# Mutating a minibinder against a Cytophagales stress responsive protein

The target is a stress responsive protein from Cytophagales, or possibly one domain of it.

Target sequence: MNKRRSFFNKSLLSLAGLSLMPTILKATQKDKVINGRFIHMVFFWLKPETDIADFQRATENFLMQVPEIVNYHLGEPAGTPREVVNNTYSVSLVVTFASKEDQDIYQKHQAHLKYIEENKDKWTDVKIFDSWGKED

Starting binder sequence: QIDIEDLSEEELKQVKLEAMAQYYDFYQENPEGSPEEFYKYLEKFFKRKGLSKEILDKMHNEVVAMGGNVHQ

All structures and binding effects described here are predicted by computation rather than measured in a laboratory.

1. What does Q72I do to binding? It enhances predicted binding, and this mutant becomes the working design. At the tip of the binder's C-terminal loop, glutamine rests against target I116, W123 and V126. Isoleucine trades I116 for target F44 and keeps backbone hydrogen bonds to target Q107 and H112, though not Y106. A nonpolar side chain probably suits these aromatic and aliphatic neighbours better than an amide does. Elsewhere, binder Y24 gains a hydrogen bond to target Q103.

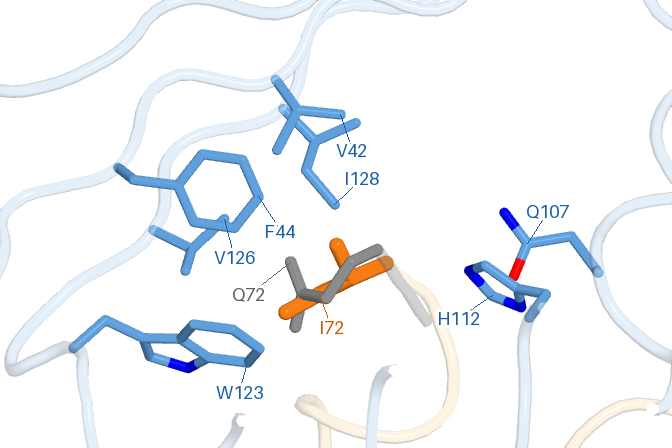
Q72I, with the old side chain in gray, the new one in orange, and target residues including F44, W123 and V126 in blue. The close-ups each come from a single predicted structure, whose polar contacts are dashed; a bond that most other predictions lack is treated as absent in the text.

2. If you try D25Q, what outcome do you anticipate? Essentially no change is predicted, so the working design keeps D25. This aspartate in binder helix 1 lies against target K108 and forms a salt bridge with it. Glutamine offers the same lysine a hydrogen bond, which appears to be an adequate substitute for the charge pair.

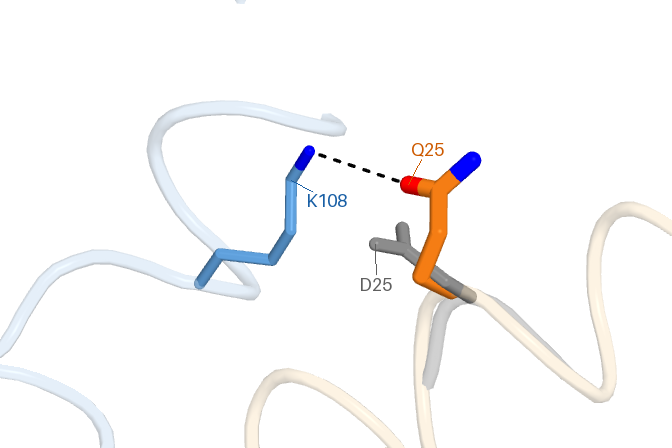
D25Q beside target K108.

3. Does N69S improve or worsen binding? Neither; it looks neutral in the model and is not kept. The binder's loop asparagine touches target W123 and hydrogen-bonds to it, whereas the shorter serine only grazes target I116 and W123. The backbone of binder I72 gains a hydrogen bond to target H40, which may offset the loss.

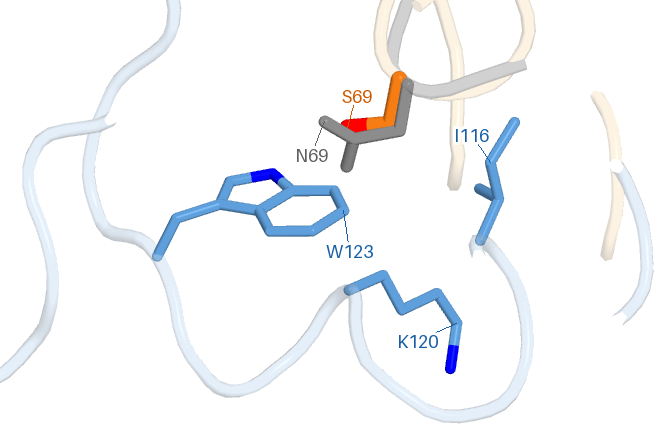
N69S with target I116, K120 and W123.

4. Is Q28W a neutral change for binding? No, it is predicted to be detrimental, and Q28 stays. The glutamine in binder helix 1 hydrogen-bonds to target K100, while tryptophan simply leans on that lysine. A bulky aromatic ring is probably a poor match for this charged patch.

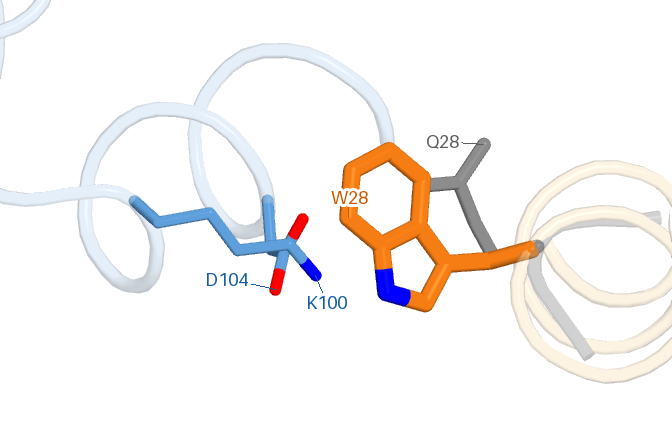
Q28W near target K100 and D104.

5. Is Y24R a gain or a loss for binding? It is a large predicted loss and is discarded. From binder helix 1, tyrosine hydrogen-bonds to target Q103 and D104 and lies against D104, Q107 and K108. With arginine, the binder cannot be placed reliably on the target, so there are no new contacts to interpret. Losing the ring and bringing positive charge near target K108 are possible causes only.

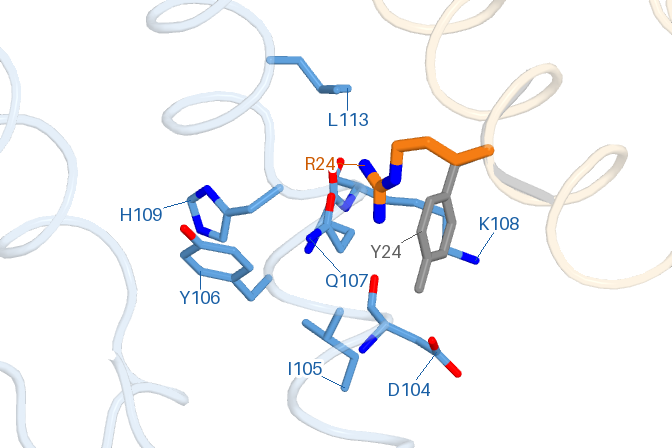
Y24R laid onto the working design's pose, with target residues including D104, Q107 and K108.

6. Weaker or stronger: the binder with K16V? Much weaker, by prediction, so K16 is retained. This lysine in binder helix 1 lies along target E117 and makes a salt bridge with it, despite the like charge of target K120 nearby. Valine, short and uncharged, finds no lasting contact. The binder shifts, losing the hydrogen bond from its Q28 to target K100 and those from its I72 backbone to target Q107 and H112. The lysine may therefore help position the whole binder.

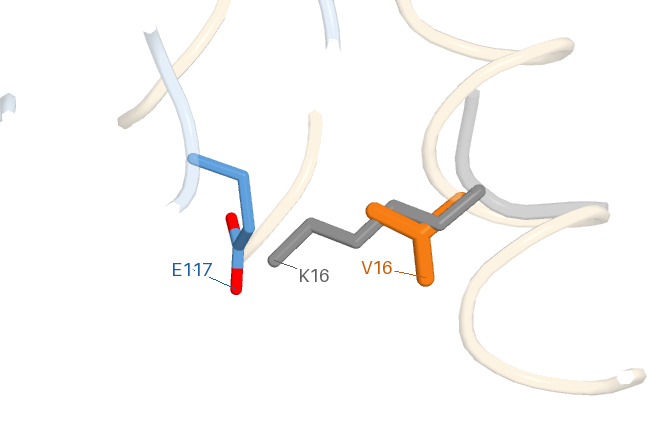
K16V with target E117.

7. What effect does N69Y have? It leaves predicted binding about the same and is not carried forward. The binder loop gives up its contacts from this position to target W123, and tyrosine instead hydrogen-bonds to target D125 and touches V126. Hydrogen bonds from binder Q28 to target K100 and from the binder's H71 backbone to target Q107 also disappear. As with serine, the gains and losses seem to balance.

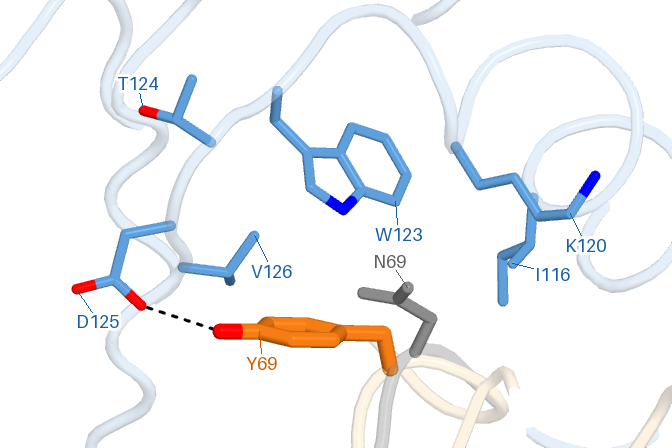
N69Y among target residues including W123, D125 and V126.

8. What would you expect from Y24T? A decline is predicted, and the tyrosine stays. Threonine still touches target Q107 but loses the hydrogen bonds to target Q103 and D104 and the packing against D104 and K108. Binder A21 and D25 also stop pressing against target K108. Binder Q28 switches from target K100 to D104, but this apparently cannot make up for the tyrosine's reach and broad surface.

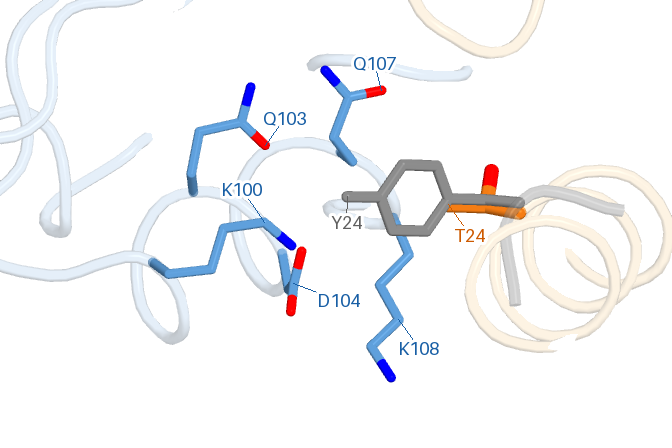
Y24T with target K100, Q103, D104, Q107 and K108.

9. Does I72H help or hurt binding? It hurts in the model, so the working design keeps isoleucine. Histidine still meets target W123 and V126, and its backbone adds a hydrogen bond to target Y106, but the contact with target F44 goes. So do the hydrogen bonds from binder Y24 to target Q103 and from the binder's H71 backbone to target Q107. A polar ring seems less suited to this hydrophobic site than an aliphatic side chain.

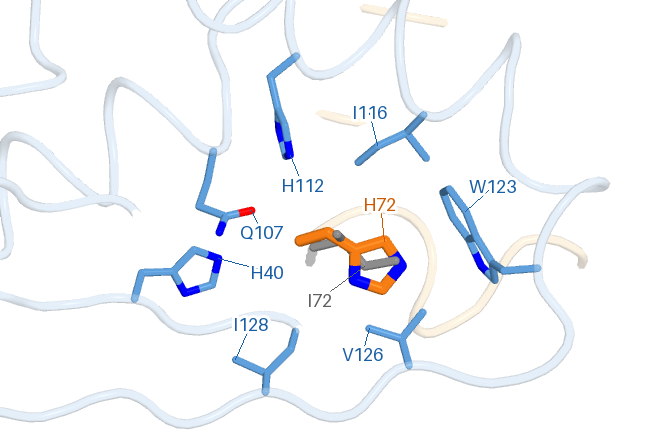
I72H with target residues including Q107, H112, W123 and V126.

10. Is I72F neutral as far as binding goes? No, the computed effect is harmful, and it is set aside. Phenylalanine rests on target I116, giving up isoleucine's contacts with target F44, W123 and V126 and its backbone hydrogen bonds to Q107 and H112. Hydrophobicity alone is evidently not enough: the large, rigid ring may keep the end of the binder from settling into place.

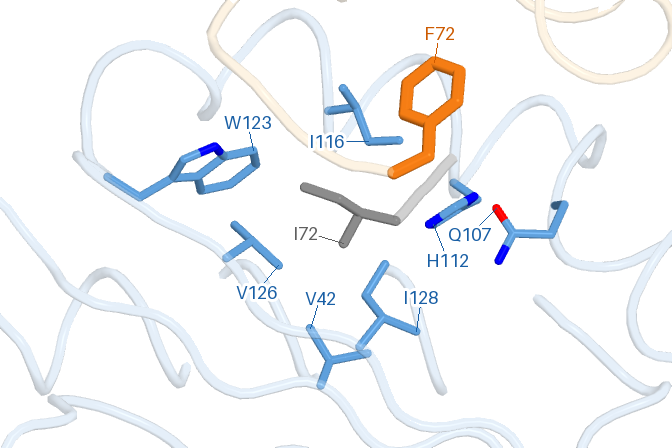
I72F with target residues including I116, W123 and V126.

11. Would you call Y24G a gain or a loss? The prediction is a heavy loss, and Y24 remains. Glycine has no side chain and holds no consistent contact with the target. Binder A21 also loses target K108, while binder Q28 moves its hydrogen bond from target K100 to D104. Threonine, which preserves some packing, suffers less, suggesting that side-chain contact matters here. Glycine's flexibility may also loosen the helix.

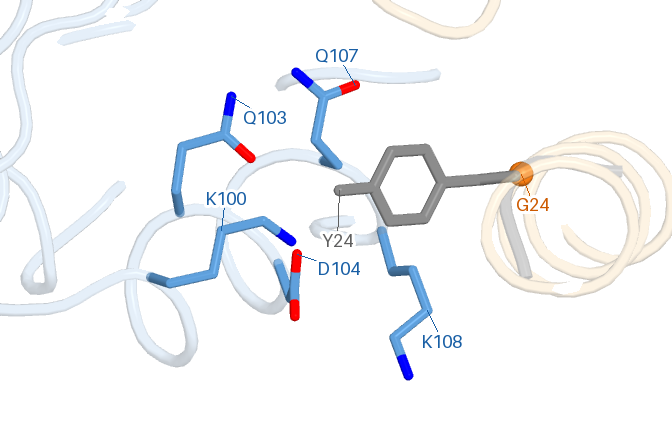
Y24G with target K100, Q103, D104, Q107 and K108.

12. Weaker or stronger: the Q28R mutant? Neither, according to the model, so it is not adopted. Arginine exchanges glutamine's hydrogen bond to target K100 for packing and a salt bridge with target D104. It also comes close to the positive charge of target K108. On a surface of mixed charge, a new attraction may be cancelled by a neighbouring repulsion.

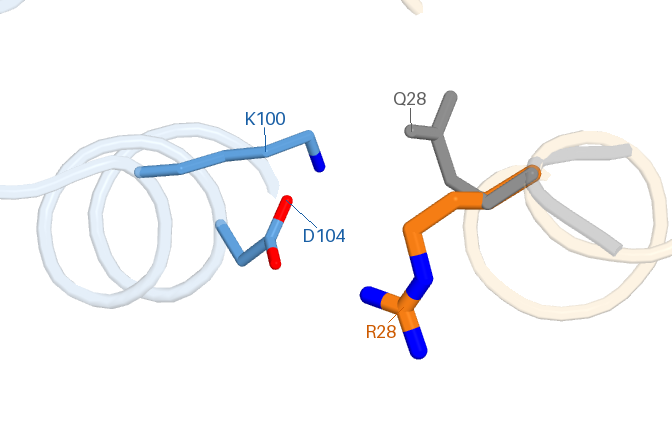
Q28R near target K100 and D104.

13. How does L17Q affect binding? It impairs predicted binding, and leucine is kept. In binder helix 1, L17 nestles against target Q110, L113 and K114, whereas glutamine retains only L113. Even polar residues such as glutamine and lysine have nonpolar stretches in their side chains, and leucine probably covers this part of the target better than an amide can.

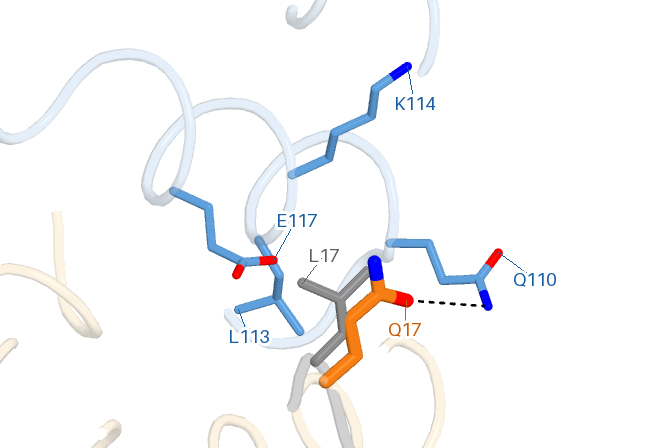
L17Q with target Q110, L113, K114 and E117.

14. If you make V70T, what happens to binding? Essentially nothing, by prediction, and valine stays. This binder loop residue only brushes target Q107, H112 and I116, and the similarly shaped threonine sits just as lightly by target L113 and I116. Binder I72 gains contact with target I116, while binder Q28 and H71 lose their hydrogen bonds to the target. Such a loosely engaged position may have little trouble accepting a hydroxyl group.

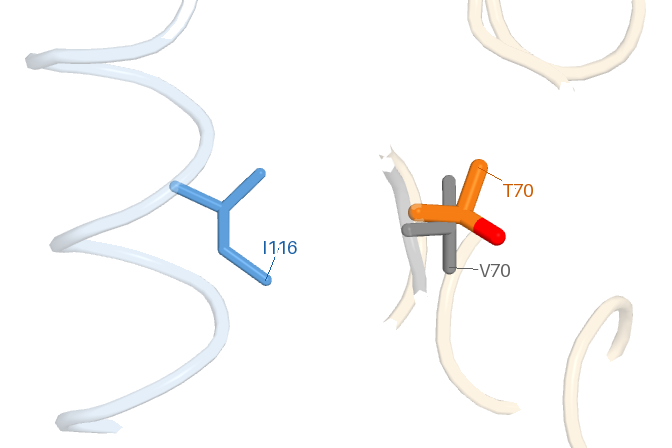
V70T beside target I116.

15. Can you tell whether A21I improves or worsens binding to the target? It worsens computed binding, so alanine remains. A21 in binder helix 1 sits against target K108. Isoleucine keeps that contact and adds target L113, but binder D25 no longer lies against target K108, and binder Q28 loses its hydrogen bond to target K100. The extra bulk may disturb how the helix sits, costing more than the new contact provides.

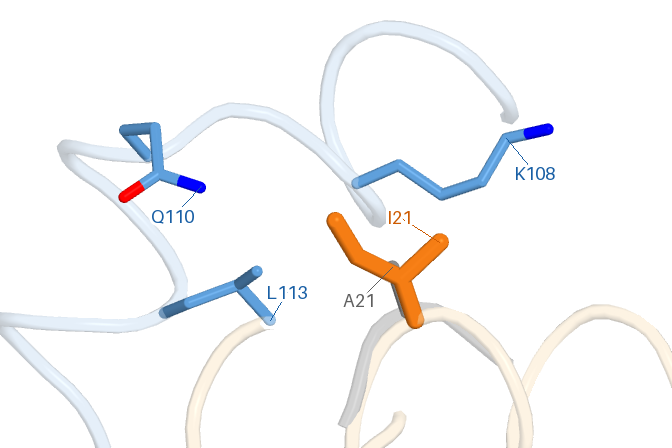
A21I with target K108, Q110 and L113.

16. Is H71F a neutral mutation? No, it is predicted to be beneficial, and it joins Q72I in the working design. Histidine in the binder's terminal loop contributes a backbone hydrogen bond to target Q107. Phenylalanine instead lays its side chain against target L113. Covering nonpolar target surface with a hydrophobic ring is a likely source of the gain.

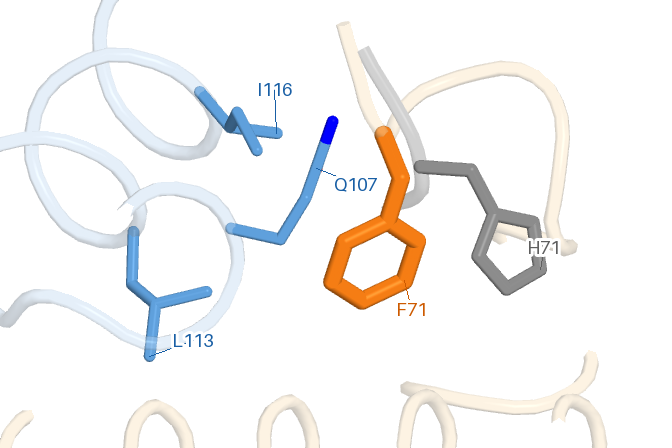
H71F with target Q107, L113 and I116.

17. Is I72G a gain or a loss? Seemingly neither; the prediction is a wash, and isoleucine stays. With F71 now beside it, binder I72 touches target F44, Y115, W123 and V126, and its backbone hydrogen-bonds to target H40, Y106 and H112. Glycine gives up the side-chain packing but keeps those bonds and adds one to target Q107, while binder F71 gains contact with target I116. A better-seated backbone may compensate for the missing side chain.

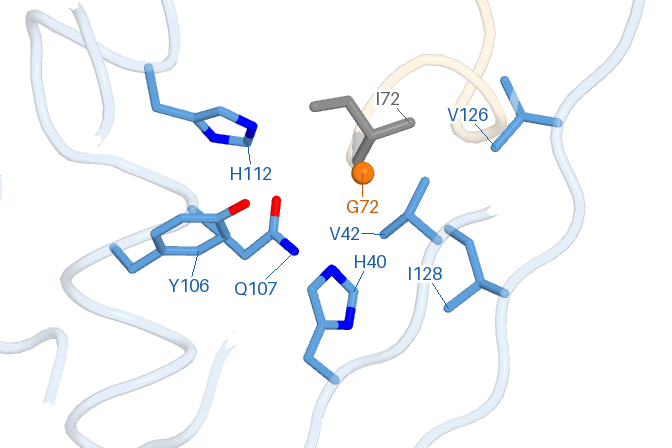
I72G with target residues including H40, Y106, Q107 and H112.

18. Weaker or stronger: the binder with I72V? Stronger, in the model, and the mutation enters the working design. Valine, one carbon smaller, keeps target F44, W123 and V126 and exchanges Y115 for V42. Its backbone still hydrogen-bonds to target H40 and Y106, though no longer to H112, and binder F71 picks up target I116. Valine may leave the loop room to settle, as glycine seems to, while still supplying hydrophobic contact.

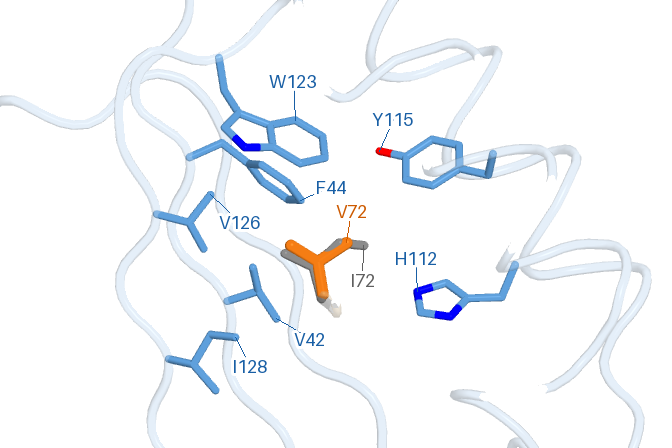
I72V with target residues including V42, F44, W123 and V126.

The best design overall is the starting binder with H71F+Q72V, and its predicted binding is far better than at the start. Its interface is modelled with confidence, with binder F71 resting on target I116.

Final binder sequence: QIDIEDLSEEELKQVKLEAMAQYYDFYQENPEGSPEEFYKYLEKFFKRKGLSKEILDKMHNEVVAMGGNVFV

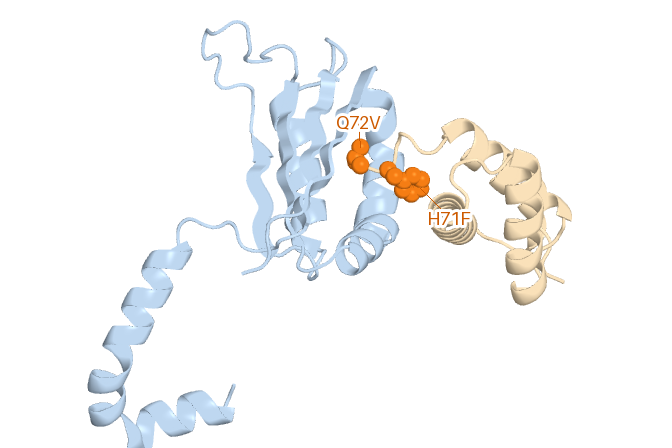
The whole final complex, with the target in pale blue, the binder in pale orange and the H71F+Q72V side chains as orange spheres.

Against this target, the predictions favor a binder that combines a well-seated helix with a hydrophobic tail. On binder helix 1, they favor tyrosine at 24, to pack and hydrogen-bond around target Q103, D104, Q107 and K108, and lysine at 16, to pair with target E117. The largest predicted losses come from mutating these two positions. Leucine at 17 suits the surface around target L113, and a small alanine at 21 suits the space beside target K108.

In the binder's tail, the predictions favor phenylalanine at 71, near target L113 and I116, and a compact aliphatic residue at 72. Valine does best among those tried, meeting target V42, F44, W123 and V126 while its backbone bonds to target H40 and Y106.

Binder positions 25, 69 and 70 tolerate the replacements tried, and 28 accepts arginine, all without predicted benefit. The changes to avoid, by these predictions, are a ring or glutamine at 72, tryptophan at 28, branched bulk at 21, a polar amide at 17, and giving up K16 or Y24.